The target is a MarR-family DNA-binding transcriptional regulator from Desulfobacula, possibly a single domain of it. Its sequence: MAEKKLLGYMLGKLHRLHLAAVKEKIKPLDIQPGHLPFIATLLDHETPMIQDDIGSHVFIDKSVAARGIDSLEKKGFLNRSINPENRRQKLVELTNMSRNIKQKLFDSLNKASEELLSALSPEEQDRLMDLLDRMLHGALKR

The binder is an antibody Fv, starting from: VH: QVQLQESGAEVMKPGASVKISCKATGYIFELYAIEWVKQRPGHGLEWIGEIYIINGKTYYNEKFKGKATFTADTSSNTAYMQLSSLTSEDSAVYYCARRPRNSGYWGQGTTLTVSS VL: DIELTQSPATLSVTPGDSVSLSCRASQSINDRLHWYQQKSHESPRLLIKYASELVSGIPSRFSGSGSGTDFTLSINSVETEDFGMYFCQQRVGIRATFGGGTKLEIK

In silico complex, binder last:
């Protein structure tokens, strides 16, 4: 009767539907949808980042993040180097190829989001994003 | 809209400590690093360092280790820089900034004057 | 440490002139060079990122070029609002460094 009212079920279903839409839109780019957070964070940061800090920014376990970053490096989306100021740390930065596809990537992600958001009025979309933002702020402060 | 509001001008004596604040509004504070920059008249800009709010990690320019200490209070969305053992060479304008750099994401600057 | 040397220190021009400002790195930094403008009593403003990428909202009379160690900021037909300080910044790793600046002033 009230099944599917649990927040976790709703987020899980919406996430899977969003991921499927994203996967379809970025197919020509040969990027796993689960690796997109690493690219997006580096695009938004616009400087080299320490590898361990990237995982913190995207809420992904350090070992999972390391494997994803390794895969992206092999595909030519990013480069890694030793931090000369601390040899235990790796610097990660985007390649020129990745920076050059920024607009195409954002357009594809926006189209994927529109597929889910189109069921809502513009006012409802704004309120939803505000509510999600407030939830994220609250969770991060604990 | 992203805004960084710094604390007001400070006049301090040599040997004292001061704490400069940078209050962030218009975005999720924890998800971005805050940088600190020093500007003395005639000396240009010097990068002091940065703090990654999400994990608390700090990175300092070697020149400022022991001089500057970064902290943040996520309950008030405020970053802090403490400067210790002040000398006249610490007299400067201090900026906080959020990434991406300079696209309207700088504080207004805090003027620090150290004099006897 | 990577040092940035800006030249000239001061450039006196009349509005309408075209100018070029130089920034030289002590070692190769590829394209990791960014240009800032700072007007009196204001925060720095980013003009050019990655040597040649014009920031959104910056007038097209500004352009950047160079790679490796030699970089140039060009202003085609200087306007009165362009007078002020210009700094280059490098960031190949975590640490950033700035050049000493070029003052663009009215002749």
């Amino acid at each position: 009767m009230a099944e599917k009212k649990l927040l976790g079920y709703m987020l899980g279903k919406l996430h899977r539907l969003h991921l499927a839409a994203v996967k379809e839109k970025i197919k020509p780019l040969d990027i796993q949808p689960g690796h997109l957070p690493f690219i997006a964070t580096l695009l938004d940061h616009e400087t080299p980042m320490i590898q361990d800090d990237i995982g913190s920014h995207v809420f992904i376990d350090k070992s999972v993040a390391a494997r994803g970053i390794d895969s992206l490096e092999k595909k030519g989306f990013l480069n890694r180097s030793i931090n000369p100021e601390n040899r235990r740390q790796k610097l990660v930065e985007l390649t020129n190829m990745s920076r050059n596809i920024k607009q195409k990537l954002f357009d594809s992600l926006n189209k994927a989001s529109e597929e889910l958001l189109s069921a809502l009025s513009p006012e409802e979309q704004d309120r939803l994003m505000d509510l999600l933002d407030r939830m994220l702020h609250g969770a991060l402060k604990r | 809209q992203v805004q960084l509001q710094e604390s007001g001008a400070e006049v301090m004596k040599p040997g004292a400590s001061v704490k400069i604040s940078c209050k962030a509004t218009g975005y999720i504070f924890e998800l971005y690093a805050i940088e600190w920059v020093k500007q003395r008249p005639g000396h240009g800009l010097e990068w002091i360092g940065e703090i990654y709010i999400i994990n608390g990690k700090t990175y300092y320019n070697e020149k400022f280790k022991g001089k500057a200490t970064f902290t943040a209070d996520t309950s008030s969305n405020t970053a802090y820089m403490q400067l210790s053992s002040l000398t006249s060479e610490d007299s400067a304008v201090y900026y906080c900034a959020r990434r991406p750099r300079n696209s309207g994401y700088w504080g207004q600057g805090t003027t620090l004057t150290v004099s006897s | 440490d990577i040092e940035l040397t800006q030249s000239p220190a001061t450039l006196s021009v009349t509005p309408g002139d075209s100018v070029s400002l130089s920034c030289r790195a002590s070692q190769s930094i590829n394209d990791r060079l960014h240009w800032y403008q700072q007007k009196s009593h204001e925060s720095p403003r980013l003009l050019i990122k990655y040597a040649s990428e014009l920031v959104s909202g910056i007038p097209s009379r500004f352009s950047g070029s160079g790679s490796g160690t030699d970089f140039t900021l060009s202003i085609n037909s200087v306007e009165t609002e362009d007078f002020g300080m210009y700094f280059c910044q490098q960031r190949v790793g975590i640490r950033a460094t700035f050049g000493g600046g070029t003052k663009l002033e009215i002749k």

The site spans helices and loops from Leu43 to Phe59, a region from Glu85 to Lys102, and the C-terminal helix. Binder residues carry H: (heavy) or L: (light), target residues have no prefix, and numbering is sequential along each chain. All structures and binding effects are computed, not measured. Each round modifies the incumbent, the best design so far.

Round 1. H:Leu31 packs against Phe59 and Leu140, while H:Tyr59 contacts Ile50 and hydrogen-bonds to Asp53. Are H:L31I and H:Y59I predicted to be deleterious to binding?

Result: Yes, severely, and no reliable pose emerges. Isoleucine cannot replace tyrosine's hydrogen bond to Asp53, a possible cause. The starting design stays.

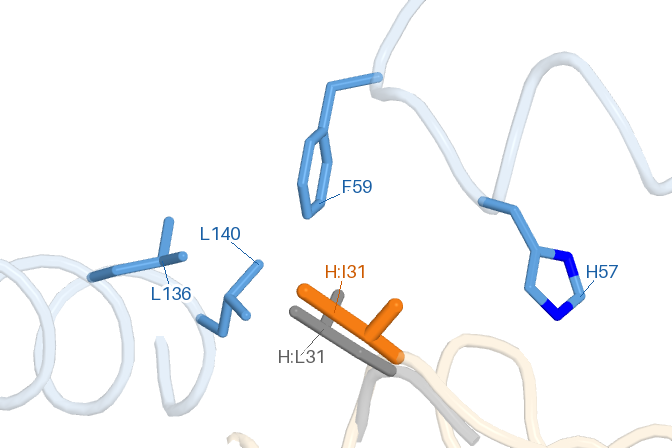
H:L31I near His57, Phe59 and Leu140, with the old side chain gray, the new one orange and target residues blue. Only one of the repeated predictions is pictured each time, with dashes for its possible hydrogen bonds; the text goes by what most predictions agree on, which may be fewer bonds.

Round 2. H:Glu30 contacts Leu140 and salt-bridges Lys141, H:Tyr32 grazes Asp44, and H:Ile54 lies against Ser56, His57 and Phe59. Would H:E30T, H:Y32F and H:I54V give better or worse predicted binding?

Result: Better, and the variant becomes the incumbent. H:Phe32 packs against Asp44, H:Val54 contacts His57, Phe59 and Leu140, and H:Thr30 makes only light contacts. Backbone hydrogen bonds to His45, His57 and His137 appear, suggesting that smaller side chains permit a closer fit, outweighing the lost salt bridge.

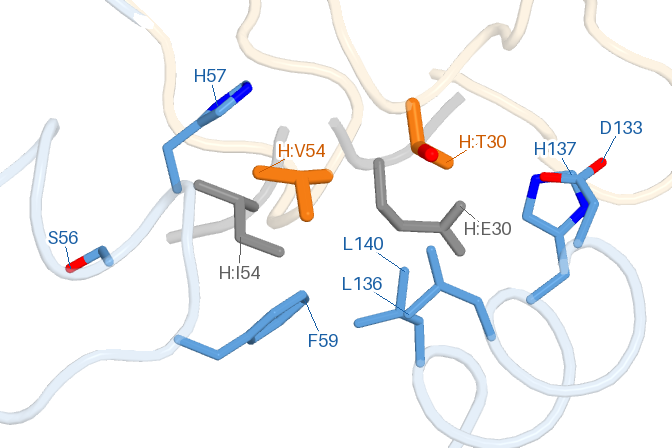
H:I54V and H:E30T near His57, Phe59, His137 and Leu140.

Round 3. H:Ala33 bonds through its backbone to His45, H:Arg99 contacts His45 and Pro48, L:Arg32 salt-bridges Glu93, and L:Gly93 brushes Pro48 and Leu91. Do H:A33K, H:R99G, L:R32Y and L:G93Y hurt or help modelled binding?

Result: They hurt badly, leaving no trustworthy pose, and are dropped. Bulky replacements for alanine and glycine may crowd the interface, and tyrosine cannot pair with Glu93's charge.

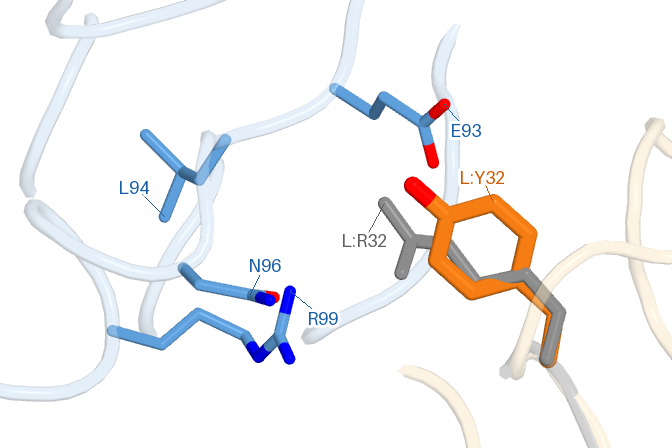
L:R32Y overlaid on the earlier pose, near Glu93 and Arg99.

Round 4. Neither H:Arg101 nor H:Asn102, both in CDR-H3, touches the target steadily. How do H:R101S and H:N102L rate for predicted binding?

Result: Beneficial, most likely, and both are kept. H:Leu102 packs against Glu46 and Thr47, while H:Ser101 has no steady partner. Leucine plausibly buries more of this loop's surface, although L:Asp31 loses its salt bridge to Arg99.

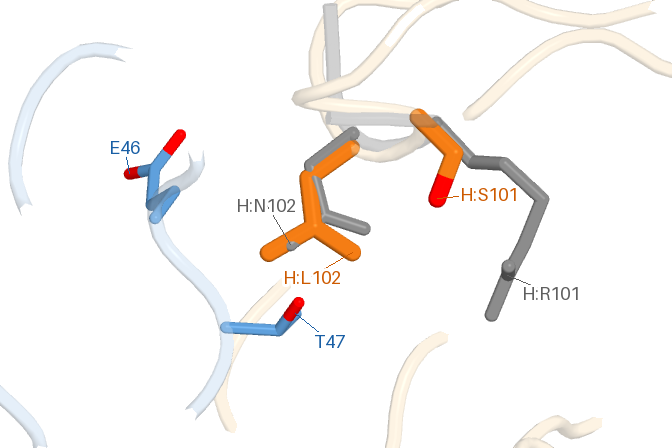
H:R101S and H:N102L beside Glu46 and Thr47.

Round 5. H:Ile28 skims Met129 and Asp133, and H:Pro100 rests against Asp44, His45 and Glu46. If we swap in H:I28M and H:P100R, is the binder predicted to hold on any differently?

Result: Yes, it loses much of its hold, and the incumbent stands. H:Met28 packs against Asp133 and H:Arg100 salt-bridges Asp44. That charge pair may not repay the loss of proline's compact packing and rigidity.

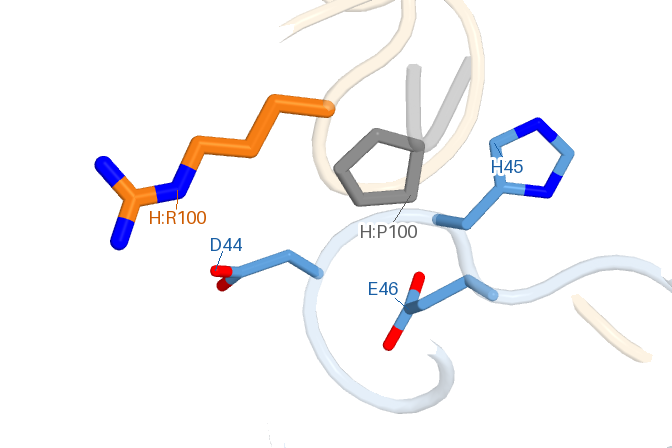
H:P100R beside Asp44, His45 and Glu46.

Round 6. H:Phe32 contacts Asp44, H:Pro100 covers Asp44 through Glu46, L:Glu53 salt-bridges Arg99, and L:Arg95 salt-bridges Glu85. Are H:F32I, H:P100V, L:E53I and L:R95S expected to be deleterious?

Result: Yes, and none is retained. H:Ile32 shifts to His45 and His57, H:Val100 and L:Ile53 lack steady contacts, and L:Ser95 hydrogen-bonds to Glu85. Uncovering Asp44 and giving up the salt bridges could both contribute.

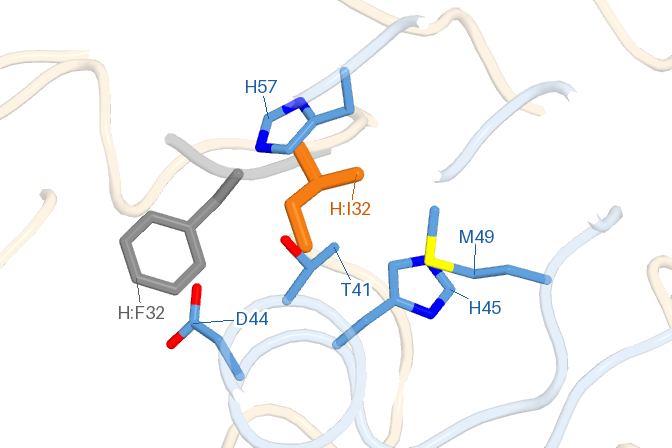
H:F32I near Asp44, His45 and His57.

Round 7. H:Leu31 and H:Ala33 make backbone hydrogen bonds to His57 and His45, respectively. H:Phe32 contacts Asp44, and L:Tyr50 bonds to Glu46's backbone and leans on Arg99. Would H:L31F, H:F32V, H:A33V and L:Y50E give better or worse predicted binding?

Result: Worse, so the incumbent remains. H:Phe31 gains packing against His57, Phe59 and Leu136, but H:Val32 disengages and H:Val33 only brushes the histidines. L:Glu50 barely reaches Glu46, whose like charge may repel it.

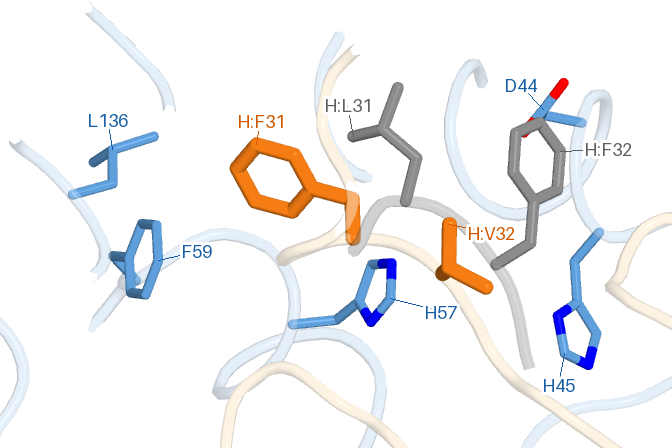
H:L31F and H:F32V near Asp44, His57, Phe59 and Leu136.

Round 8. H:Leu31 bonds to His57 through its backbone, H:Arg99 hydrogen-bonds to His45, Thr47 and Pro48, and L:Arg95 pairs with Glu85. Do H:L31F, H:R99T and L:R95T hurt or help modelled binding?

Result: They help, and are carried forward. H:Thr99 packs against His45 and bonds to Asp44's backbone, L:Thr95 hydrogen-bonds to Glu85, and H:Phe31 merely grazes His57. H:Glu50 and H:Ser101 gain hydrogen bonds to His45, perhaps because the shorter threonine lets that residue settle in.

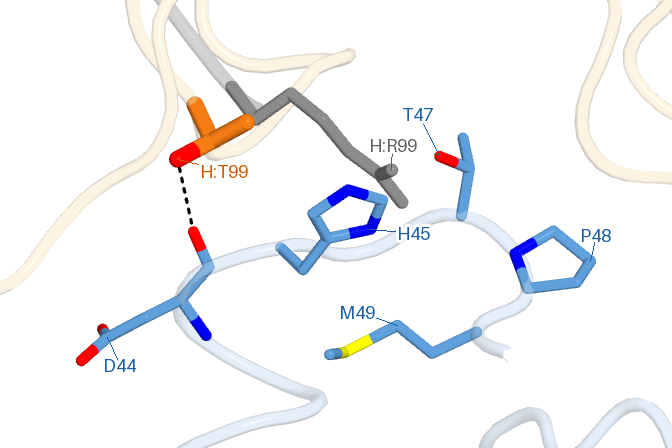
H:R99T near Asp44, His45, Thr47 and Pro48.

Round 9. H:Ser101 hydrogen-bonds to His45 and Thr47, L:Arg91 packs against Thr47, L:Gly93 skims Pro48, Glu85 and Leu91, and L:Thr95 bonds to Glu85. How do H:S101N, L:R91S, L:G93Y and L:T95N rate for predicted binding?

Result: Very harmful, most likely; no dependable pose is found and the set is discarded. The fit around Thr47 may be disrupted, and tyrosine at L:93 again accompanies a lost pose.

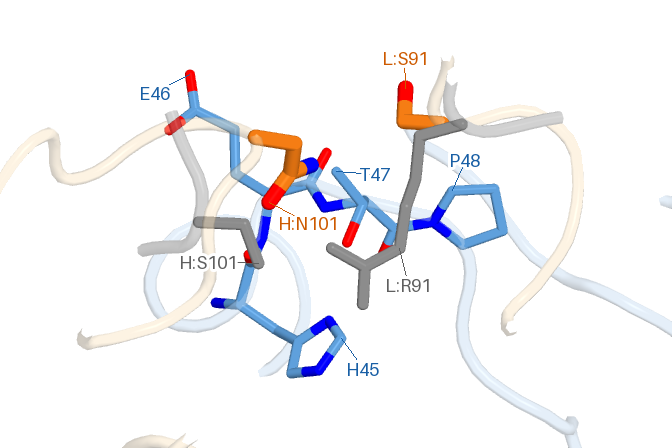
H:S101N and L:R91S overlaid on the earlier pose, near His45 and Thr47.

Round 10. H:Phe31 grazes His57, H:Tyr52 packs against His45, Met49 and Asp53, and H:Pro100 contacts Asp44 and Glu46. With H:F31T, H:Y52S and H:P100R swapped in, does the predicted hold change?

Result: Yes, it weakens sharply, and the incumbent stays. H:Thr31 makes backbone bonds to His45 and His57, and H:Arg100 contacts His45 and Glu46's backbone, but H:Ser52 has no steady contact. Serine probably leaves the ring's space empty, and losing proline may add to the cost.

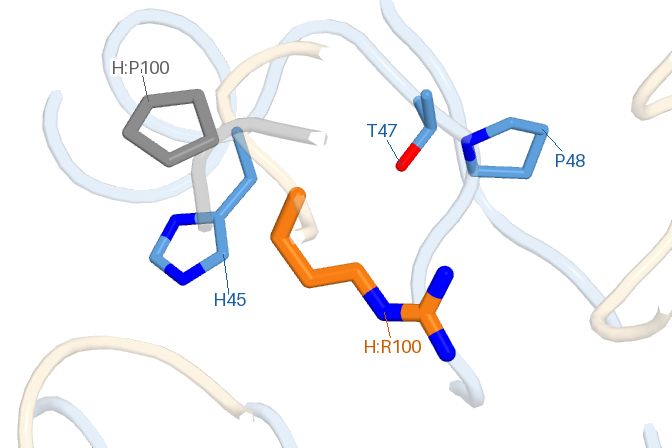
H:P100R near His45, Thr47 and Pro48, with the old binder overlaid on the new pose.

Round 11. H:Ile28 packs against Asp133, H:Ala33 brushes His45, and L:Asn30 and L:Val55 have no steady partners. Are H:I28H, H:A33S, L:N30D and L:V55L expected to be deleterious?

Result: No, they are advantageous together and enter the incumbent. H:His28 packs against Met129, H:Ser33 still brushes His45, and the light-chain substitutions add no steady contacts. H:Glu50 gains packing against His45, while H:Thr99 loses its Asp44 bond. These small shifts do not clearly explain the gain.

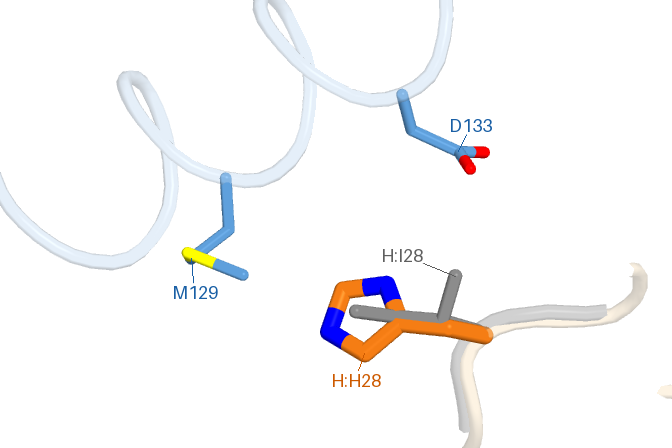
H:I28H near Met129 and Asp133.

Round 12. H:Tyr52 lies against Met49 and Asp53, L:Arg32 salt-bridges Glu93, and L:Lys49 salt-bridges Glu46. Would H:Y52K, L:R32H and L:K49T give better or worse predicted binding?

Result: Far worse, with no credible pose, so they are rejected. Losing the aromatic ring and the positive partners of these glutamates probably removes too much support.

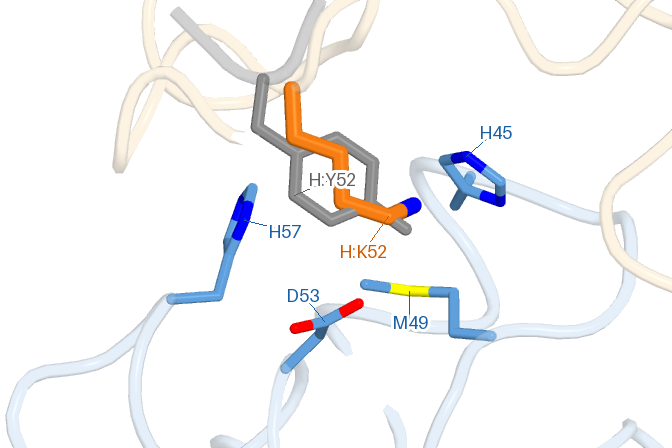
H:Y52K overlaid on the earlier pose, near Met49 and Asp53.

Round 13. H:His28 contacts Met129, and L:Ile94 nestles against Met49, Ile50 and Leu91. Do H:H28M and L:I94M hurt or help modelled binding?

Result: They hurt and are set aside. H:Met28 adds contact with Asp133, but L:Met94 loses Met49 and H:Leu102 loses Thr47. Branched isoleucine may fit this hydrophobic patch better than flexible methionine.

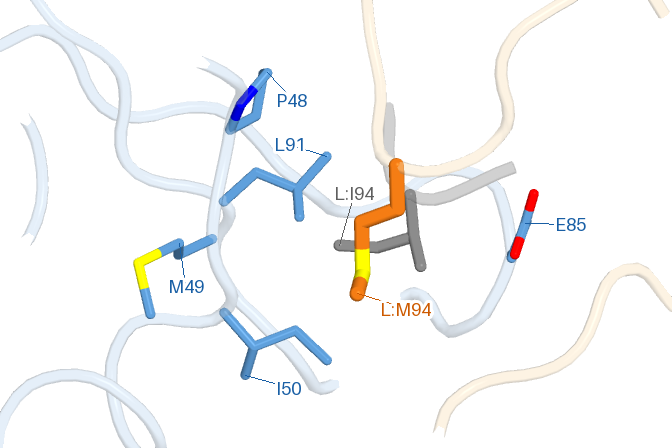
L:I94M near Met49, Ile50 and Leu91.

Round 14. H:Tyr59 hydrogen-bonds to Asp53, H:Ser101 bonds to His45 and Thr47, and H:Leu102 packs against Glu46 and Thr47. How do H:Y59D, H:S101Q and H:L102D rate for predicted binding?

Result: Very harmful, most likely; no reliable pose remains and the incumbent stands. The aspartates would face the like charges of Asp53 and Glu46, and glutamine may be too large for serine's place.

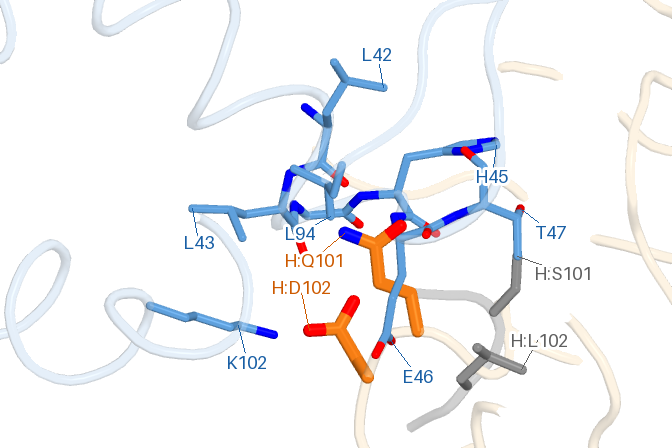
H:S101Q and H:L102D overlaid on the earlier pose, near His45, Glu46 and Thr47.

The best design is the round 11 variant, which also carries the substitutions from rounds 2, 4 and 8. It has a confidently modelled interface and far better predicted binding than the start. Its sequence: VH: QVQLQESGAEVMKPGASVKISCKATGYHFTFFSIEWVKQRPGHGLEWIGEIYIVNGKTYYNEKFKGKATFTADTSSNTAYMQLSSLTSEDSAVYYCARTPSLSGYWGQGTTLTVSS VL: DIELTQSPATLSVTPGDSVSLSCRASQSIDDRLHWYQQKSHESPRLLIKYASELLSGIPSRFSGSGSGTDFTLSINSVETEDFGMYFCQQRVGITATFGGGTKLEIK

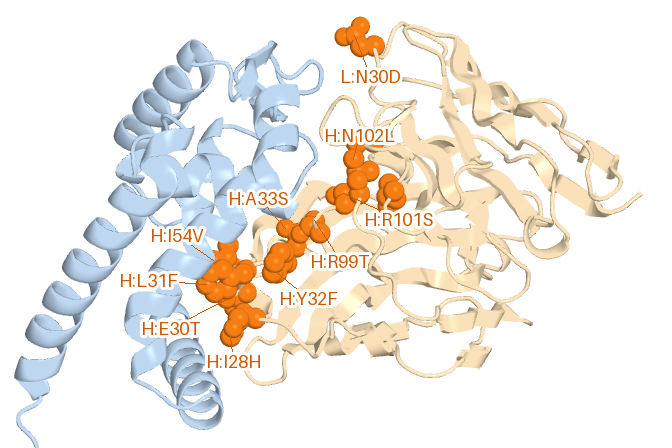
The final complex, with the target pale blue, the binder pale orange and side chains that differ from the start as orange spheres.

Because substitutions came in groups, individual preferences are inferences. The predictions favor a close fit around Asp44 through Thr47: a short polar side chain at H:99, proline at H:100, serine at H:101 and leucine at H:102, with H:Glu50 bonding to His45. They favor aromatic rings at H:32 against Asp44, H:52 against Met49 and Asp53, H:59 at Asp53, and L:50 at Glu46 and Arg99.

Around this core, the favored design pairs H:Lys57 with Asp53, L:Lys49 with Glu46 and L:Arg32 with Glu93, while threonine at L:95 suffices for Glu85. Branched hydrophobic residues cover His57 and Phe59 from H:54, and Met49, Ile50 and Leu91 from L:94. H:His28 and H:Thr30 meet the C-terminal helix.

The predictions argue against acidic residues facing Glu46 or Asp53, bulk at H:33 or L:93, methionine at H:28, and giving up H:Pro100 or the interface tyrosines, even when a new contact appears in exchange.